# A nanobody against a Rickettsia restriction endonuclease

The target is a BglII/BstYI family type II restriction endonuclease from an unclassified Rickettsia, or possibly one domain of it.

Target sequence: MLYSPKELNNAFAQQFNLRGFHEIIDKYDIVIPNHDKVISNSYKQIDFVKDRVLIEVQFGKYAFMFYDLAKFQYFFNEGKADVGIEIVPCHNLQQQMSTGVSYGEQLVYDIERLKRHFPAVPVYVILIDIGE

Starting nanobody, numbered sequentially along the chain: QVQLQESGGGLVQAGGSLRLSCAASGSILFILIMGWYRQAPGKQRELLASITVVGRATYADSVKDRFTISRDNAKNTVYLQINSLKPEDTAVYYCNSDIIPASGGFGEYWGQGTQVTVSS

Backbone model:
């Protein structure tokens, strides 16, 4: 039996919404020094935020898990966050999910190797498994 | 499986102090926000204070001068120091937490409550 990323995401979203977590969005234009092009309508977004706690539930590819760290750092630098919480599958659960899902142990390993430089915001990585 | 247990309540004279504790036990992956509520007879349950995993505290206006919330993440325990107690503080005090249990998911958990009675 393969666990659906969509169904798991929906279950978490329902519970976070009931507890008063809400989306935040920061919109901006991209302006790069010594570059003529301006790119409008860019944004960064976090799905579940309450009391300066930022939460992402990520059952996608590893690049998305890593980009979540950059988003946590972005909002921290903007004065809008105290901590990021990255909820990801453990390796055991990932092996029982559909194609395209990565596992959080890789993220933990990479954070440990990068921590002297990135991220500077406090982050908790929560490795979920199959319960019951 | 996951349980919250309050302690530290009791009978105290007006002007006195108590320190309430709430320990979370069971198979817990992570505790996000912990908080304290109270409910006096015939009244609605009211939020008194909450605290995030990194220690940011929020207080109800009615208690902000007298109550202090704190948290020990290593012990999965939240505390409420309640000072300058008044008879109107008499209530059952409840611990509340947003928890990710080891079984997965996310949910709200409540303790059984501890009685605080303030005599004049």

All structures and binding outcomes here come from prediction, and none were measured.

## Val54 in CDR2 and Ser103 in CDR3

The first design, Val54→Arg, was strongly disfavored by the calculation relative to the starting nanobody, which remained the baseline. Val54 had rested against the target's Val83, whereas the arginine variant could not be placed reliably. A long, charged side chain probably suited this small nonpolar contact poorly.

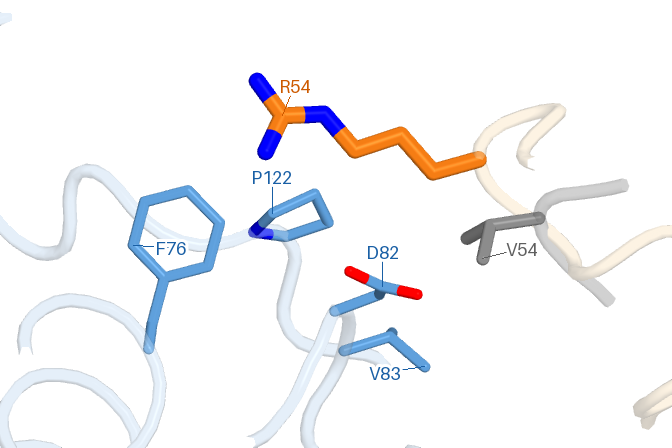
Val54→Arg near target Asp82 and Val83, with the old side chain in gray, the new one in orange and target residues in blue. Here and below, any dashes link polar atoms that lie close in one sampled model; the discussion ignores those that don't recur across predictions.

Ser103→Pro brought a predicted gain and became the baseline. Serine had made a backbone hydrogen bond to Gly131 in a target loop. Proline bonded to the Asp129 backbone instead and lay against Asp129, Ile130 and Gly131. The binder's Asp98 also gained a salt bridge to target Lys50. Proline's ring may have both added contact surface and steadied CDR3.

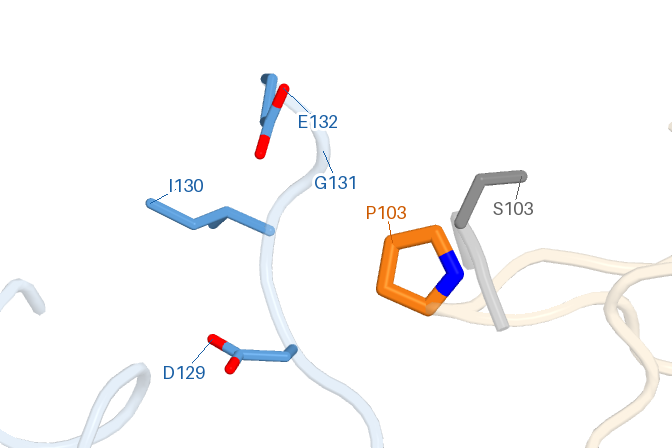
Ser103→Pro beside target Asp129, Ile130 and Gly131.

## CDR1, CDR2 and the target's strands

With Leu29→Trp, the modelled interaction got much weaker. Leucine had covered Ile126 and Ile128 on a target strand. Tryptophan left Ile126 and reached Asp129, while the binder's Leu32 lost target Phe21. The large ring may not have fitted where leucine sat.

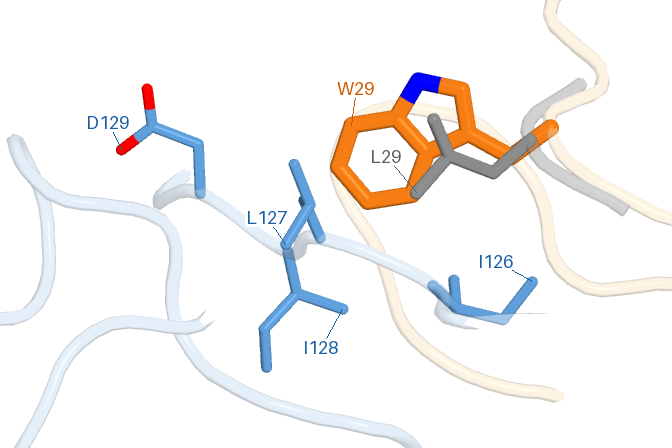
Leu29→Trp near target Ile126, Ile128 and Asp129.

Phe30→Leu + Arg56→Leu produced a predicted loss. Leu30 kept phenylalanine's target partners, Ile85, Tyr124 and Ile126, although neighboring CDR1 contacts were rearranged. Leu56 still touched target Arg52 and removed a pairing of like charges there, but gave up the salt bridge to Asp82. Either substitution could have been responsible.

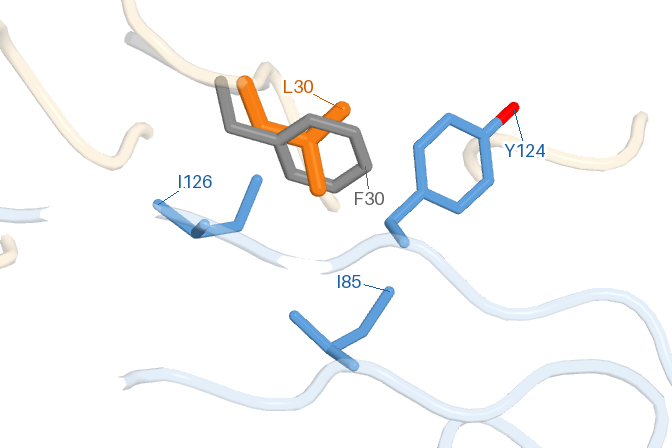
Phe30→Leu against target Ile85, Tyr124 and Ile126.

The calculation disfavored Leu29→Asn + Val53→Ser. Asn29 retained target Ile126 but lost Ile128, and Ser53 only grazed Val83 and Tyr124, where valine had packed. Both substitutions put polar groups against largely nonpolar surface, a plausible cost that could not be divided between them.

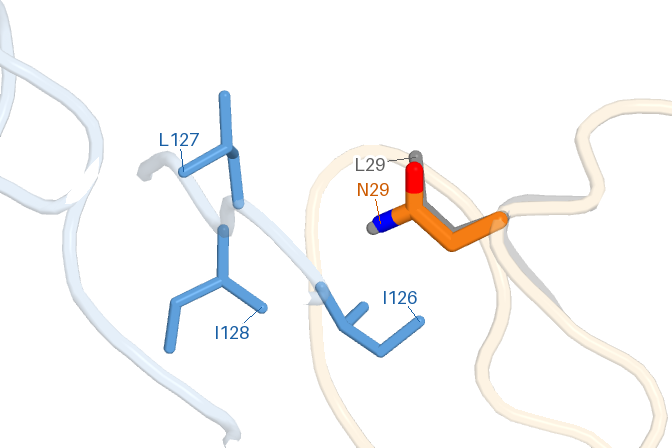
Leu29→Asn near target Ile126 and Ile128.

## CDR3 along the helix and strands

Gly105→Ala + Phe106→Thr weakened the modelled interaction. Gly105 had only brushed the target, but Phe106 had lain across Phe12, Gln15, Phe16 and Arg19 on a target helix. Neither replacement held a steady contact, and the binder's Pro103 lost its backbone hydrogen bond. Removing the aromatic ring seemed the likelier cause, though it was not tested alone.

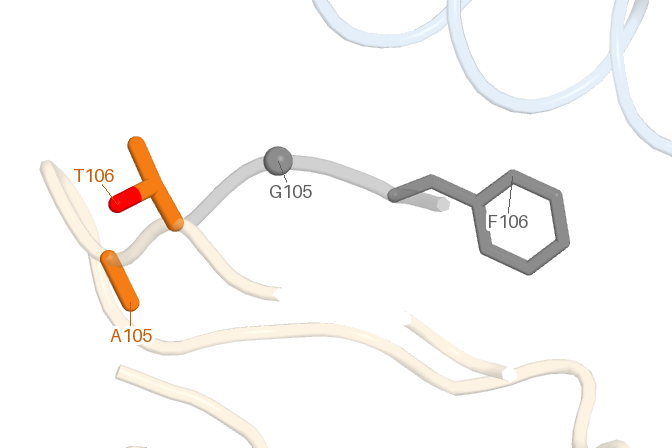
Gly105→Ala + Phe106→Thr, with the old binder overlaid on the new pose and no target residue near enough to draw.

A large predicted loss followed Ile100→Tyr. Isoleucine had sat against target Ile87 and Ile126, while tyrosine moved onto Ile126 and Ile128. The binder's Leu29 lost those same two residues, and Asp98 lost its bridge to target Lys50. The ring appeared to crowd CDR1 off its patch.

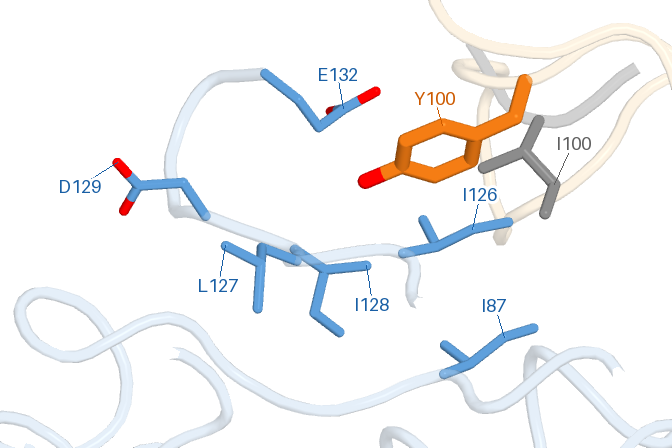
Ile100→Tyr among target Ile87, Ile126 and Ile128.

## Positions 30 and 33 in CDR1

Phe30→Met left the modelled interaction essentially unchanged, so the baseline kept phenylalanine. Methionine held target Tyr124 and Ile126 but not Ile85. The binder's Leu32 took up Ile85 while leaving Phe21 and Ile55, and Leu29 lost Ile128. A flexible nonpolar chain could apparently stand in for the ring.

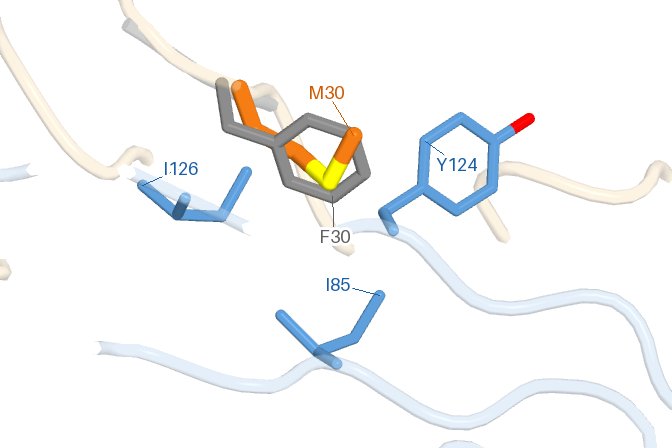
Phe30→Met near target Ile85, Tyr124 and Ile126.

Phe30→Tyr + Ile33→Phe was disfavored by the calculation. Tyr30 kept phenylalanine's partners, and Phe33 added target Phe21 and Val53 to isoleucine's contacts with Lys50 and Asp51. However, the binder's Leu32 lost Phe21 and its own Val53 lost Tyr124. The added bulk may have displaced useful packing, but neither substitution was isolated.

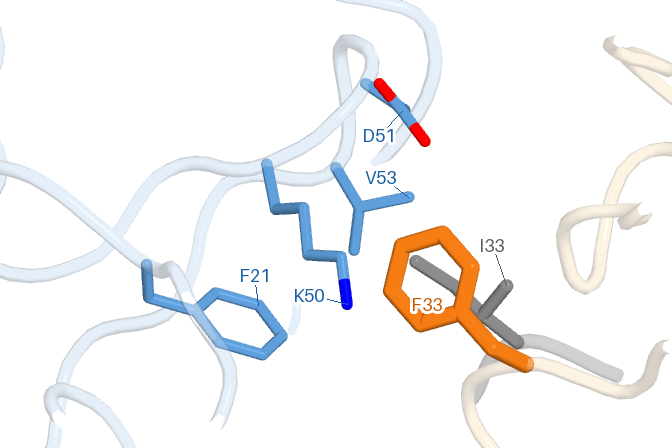
Ile33→Phe among target Phe21, Lys50, Asp51 and Val53.

## The target's loops and charged residues

For Arg56→Ser + Pro103→Tyr, the predicted loss was large. Ser56 offered target Asp82 a hydrogen bond in place of a salt bridge. Tyr103 only skimmed Gly131, giving up proline's packing and backbone bond. The binder also shifted and lost the bridge from Asp98 to target Arg19, perhaps because two anchors had loosened together.

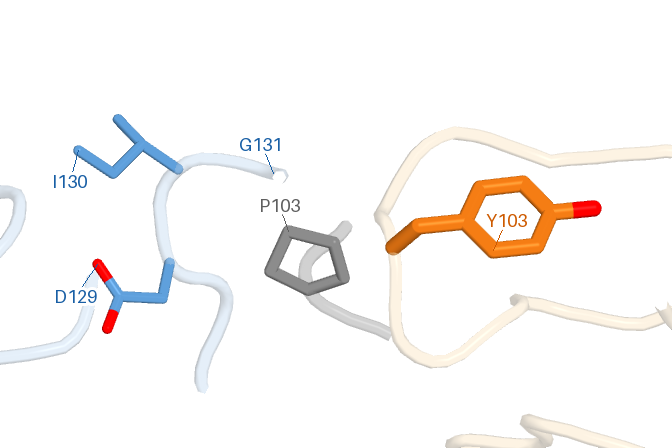
Pro103→Tyr beside target Asp129, Ile130 and Gly131.

Thr52→Arg + Asp98→Asn was heavily disfavored by the calculation. In the baseline, Thr52 touched the target's Val53, and Asp98 paired with Arg19 and Lys50. The variant had no dependable pose, so its contacts could not be read. Adding a positive charge and removing a negative one near these basic residues was a possible cause.

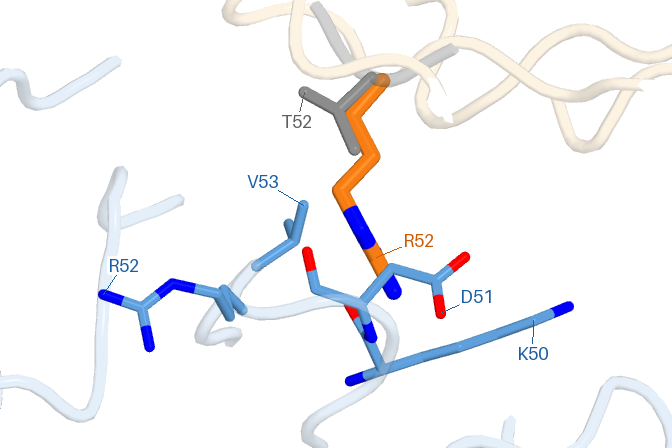
Thr52→Arg overlaid on the baseline pose, near the target's Lys50, Asp51, Arg52 and Val53.

Gly104→Asn made no appreciable difference to predicted binding and was not carried forward. Glycine had been in only faint contact with target Ile128 and Asp129. Asparagine leaned on Ile128 and hydrogen-bonded to the Asp129 backbone. That bond may merely have repaid the cost of taking polar groups out of water.

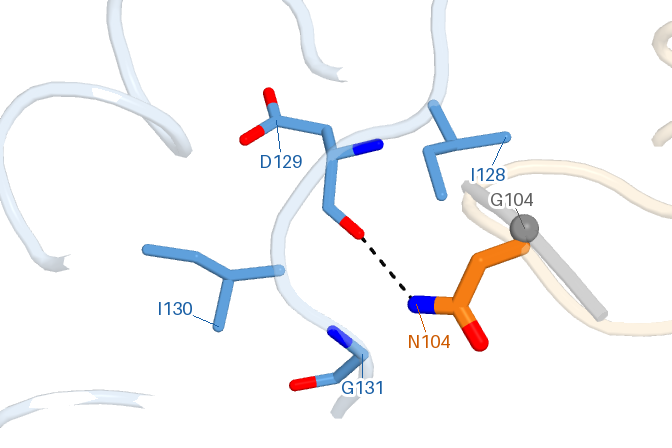
Gly104→Asn beside target Ile128 and Asp129.

## Packing around Phe21 and Arg19

The modelled interaction became far weaker with Leu32→Tyr + Thr52→Leu. Leu32 had nestled against target Phe21 and Ile55, and Thr52 against target Val53. No convincing pose emerged for the variant. Both replacements were larger, so crowding was conceivable at either site.

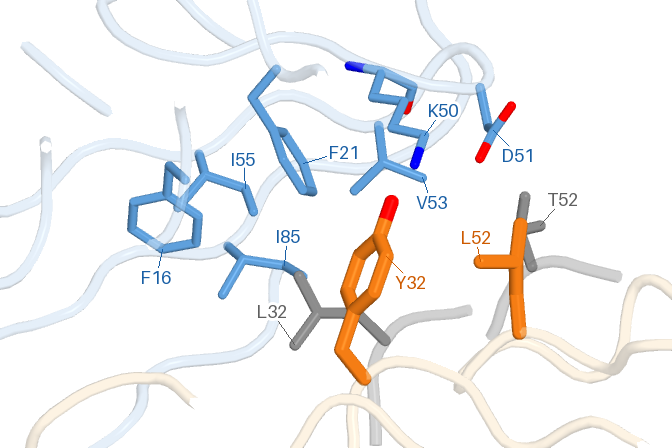
Leu32→Tyr + Thr52→Leu near target Phe21, Val53 and Ile55.

Glu108→Pro gave a steep predicted loss. Glutamate had packed against target Arg19 and formed a salt bridge with it, while proline hardly reached it. Farther away, the binder's Leu29 lost Ile126 and Ile128, and Ile100 lost Ile126. Besides removing a charge, proline may have distorted the base of CDR3.

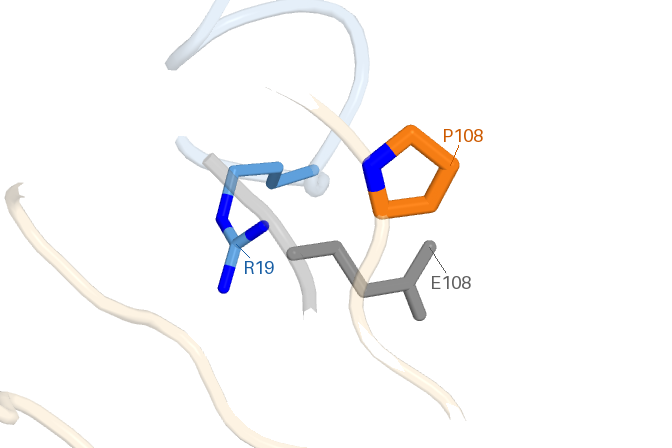
Glu108→Pro next to target Arg19.

## The CDR1 side chains

Leu29→Tyr was strongly disfavored by the calculation. Tyrosine touched target Ile126 and Ile128 just as leucine had, so the contacts did not explain the result. Taken with the tryptophan design, it suggested that this site accommodates large aromatic rings poorly.

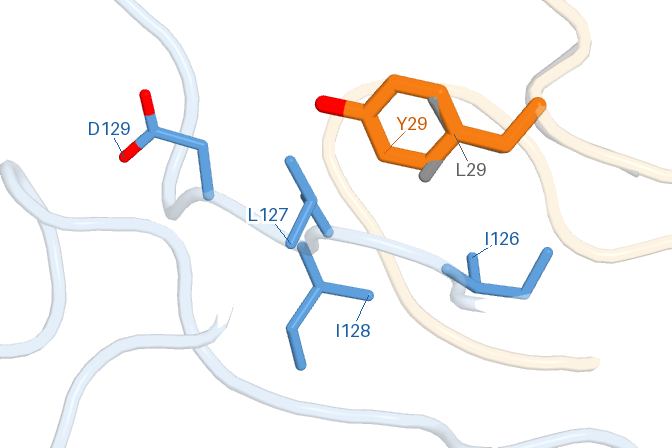
Leu29→Tyr near target Ile126 and Ile128.

Phe30→Met + Ile33→Val made the modelled interaction much weaker. Met30 and its neighbors rearranged as they had with Phe30→Met alone, but Val33 had no lasting hold on target Lys50 or Asp51. Since methionine alone had been neutral, the loss pointed to valine, at least alongside Met30. Being one carbon shorter than isoleucine, it probably fell short of the surface.

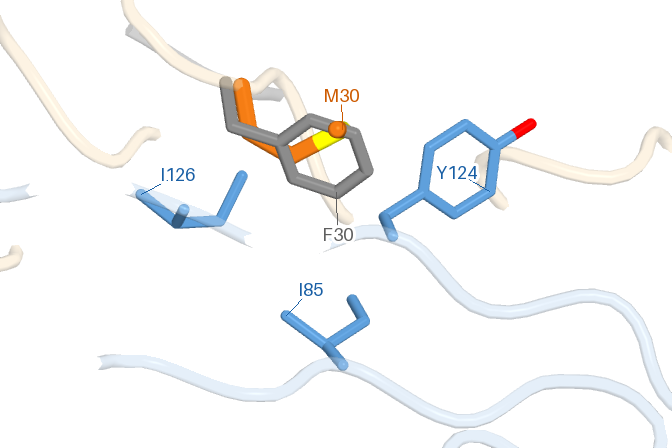
Phe30→Met beside target Ile85, Tyr124 and Ile126.

## Positions 58 and 101 at the periphery

Thr58→Lys + Pro101→Leu strengthened the modelled interaction and became the baseline. Thr58 in CDR2 had made no steady contact, whereas lysine reached Asp51 in a target loop and formed a salt bridge. Neither residue at CDR3 position 101 engaged the target consistently, and the binder's Leu32 traded Phe21 for Ile85. The new charge pair was the most visible explanation, although Leu101 could have helped through loop shape.

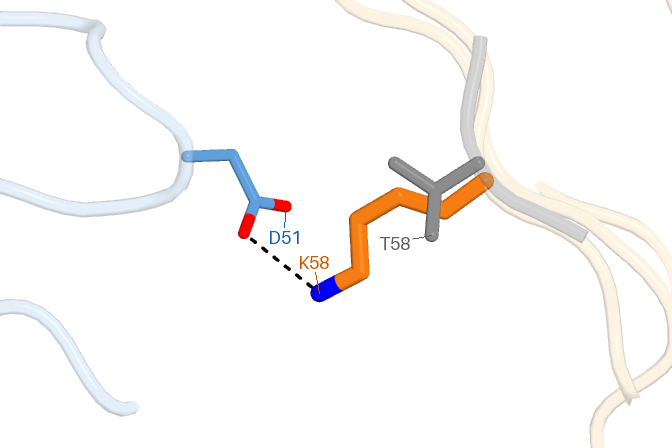
Thr58→Lys next to target Asp51.

## The interface as a whole

The best design carried Ser103→Pro, Thr58→Lys and Pro101→Leu. It showed a large predicted gain over the starting nanobody, with a confidently modelled interface.

Best sequence: QVQLQESGGGLVQAGGSLRLSCAASGSILFILIMGWYRQAPGKQRELLASITVVGRAKYADSVKDRFTISRDNAKNTVYLQINSLKPEDTAVYYCNSDIILAPGGFGEYWGQGTQVTVSS

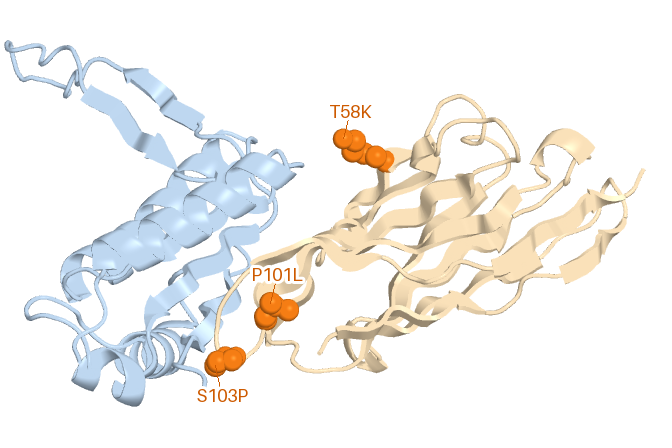
The final complex, with the target in pale blue, the binder in pale orange and side chains that differ from the start as orange spheres.

The predictions favor closely fitted nonpolar side chains over the target's strands. These are leucine at binder positions 29 and 32, phenylalanine or methionine at 30, isoleucine at 33 and 100, and valine at 53 and 54, with a compact threonine at 52. In CDR3, they favor Pro103 against the loop from Asp129 to Gly131 and an aromatic Phe106 on the helix.

Around this core, they favor complementary charges: binder Arg56 with target Asp82, Lys58 with Asp51, Asp98 with Lys50, and Glu108 with Arg19. The evidence for positions 32, 52, 53, 56, 58, 98 and 106 came only from combined substitutions, so those preferences are less certain.

The calculations argue against large aromatics at 29 or 100, arginine at 54, proline at 108, and shortening Ile33 alongside Met30. They also gave no reward for the extra hydrogen bond at 104, so a new contact is not by itself a predicted gain.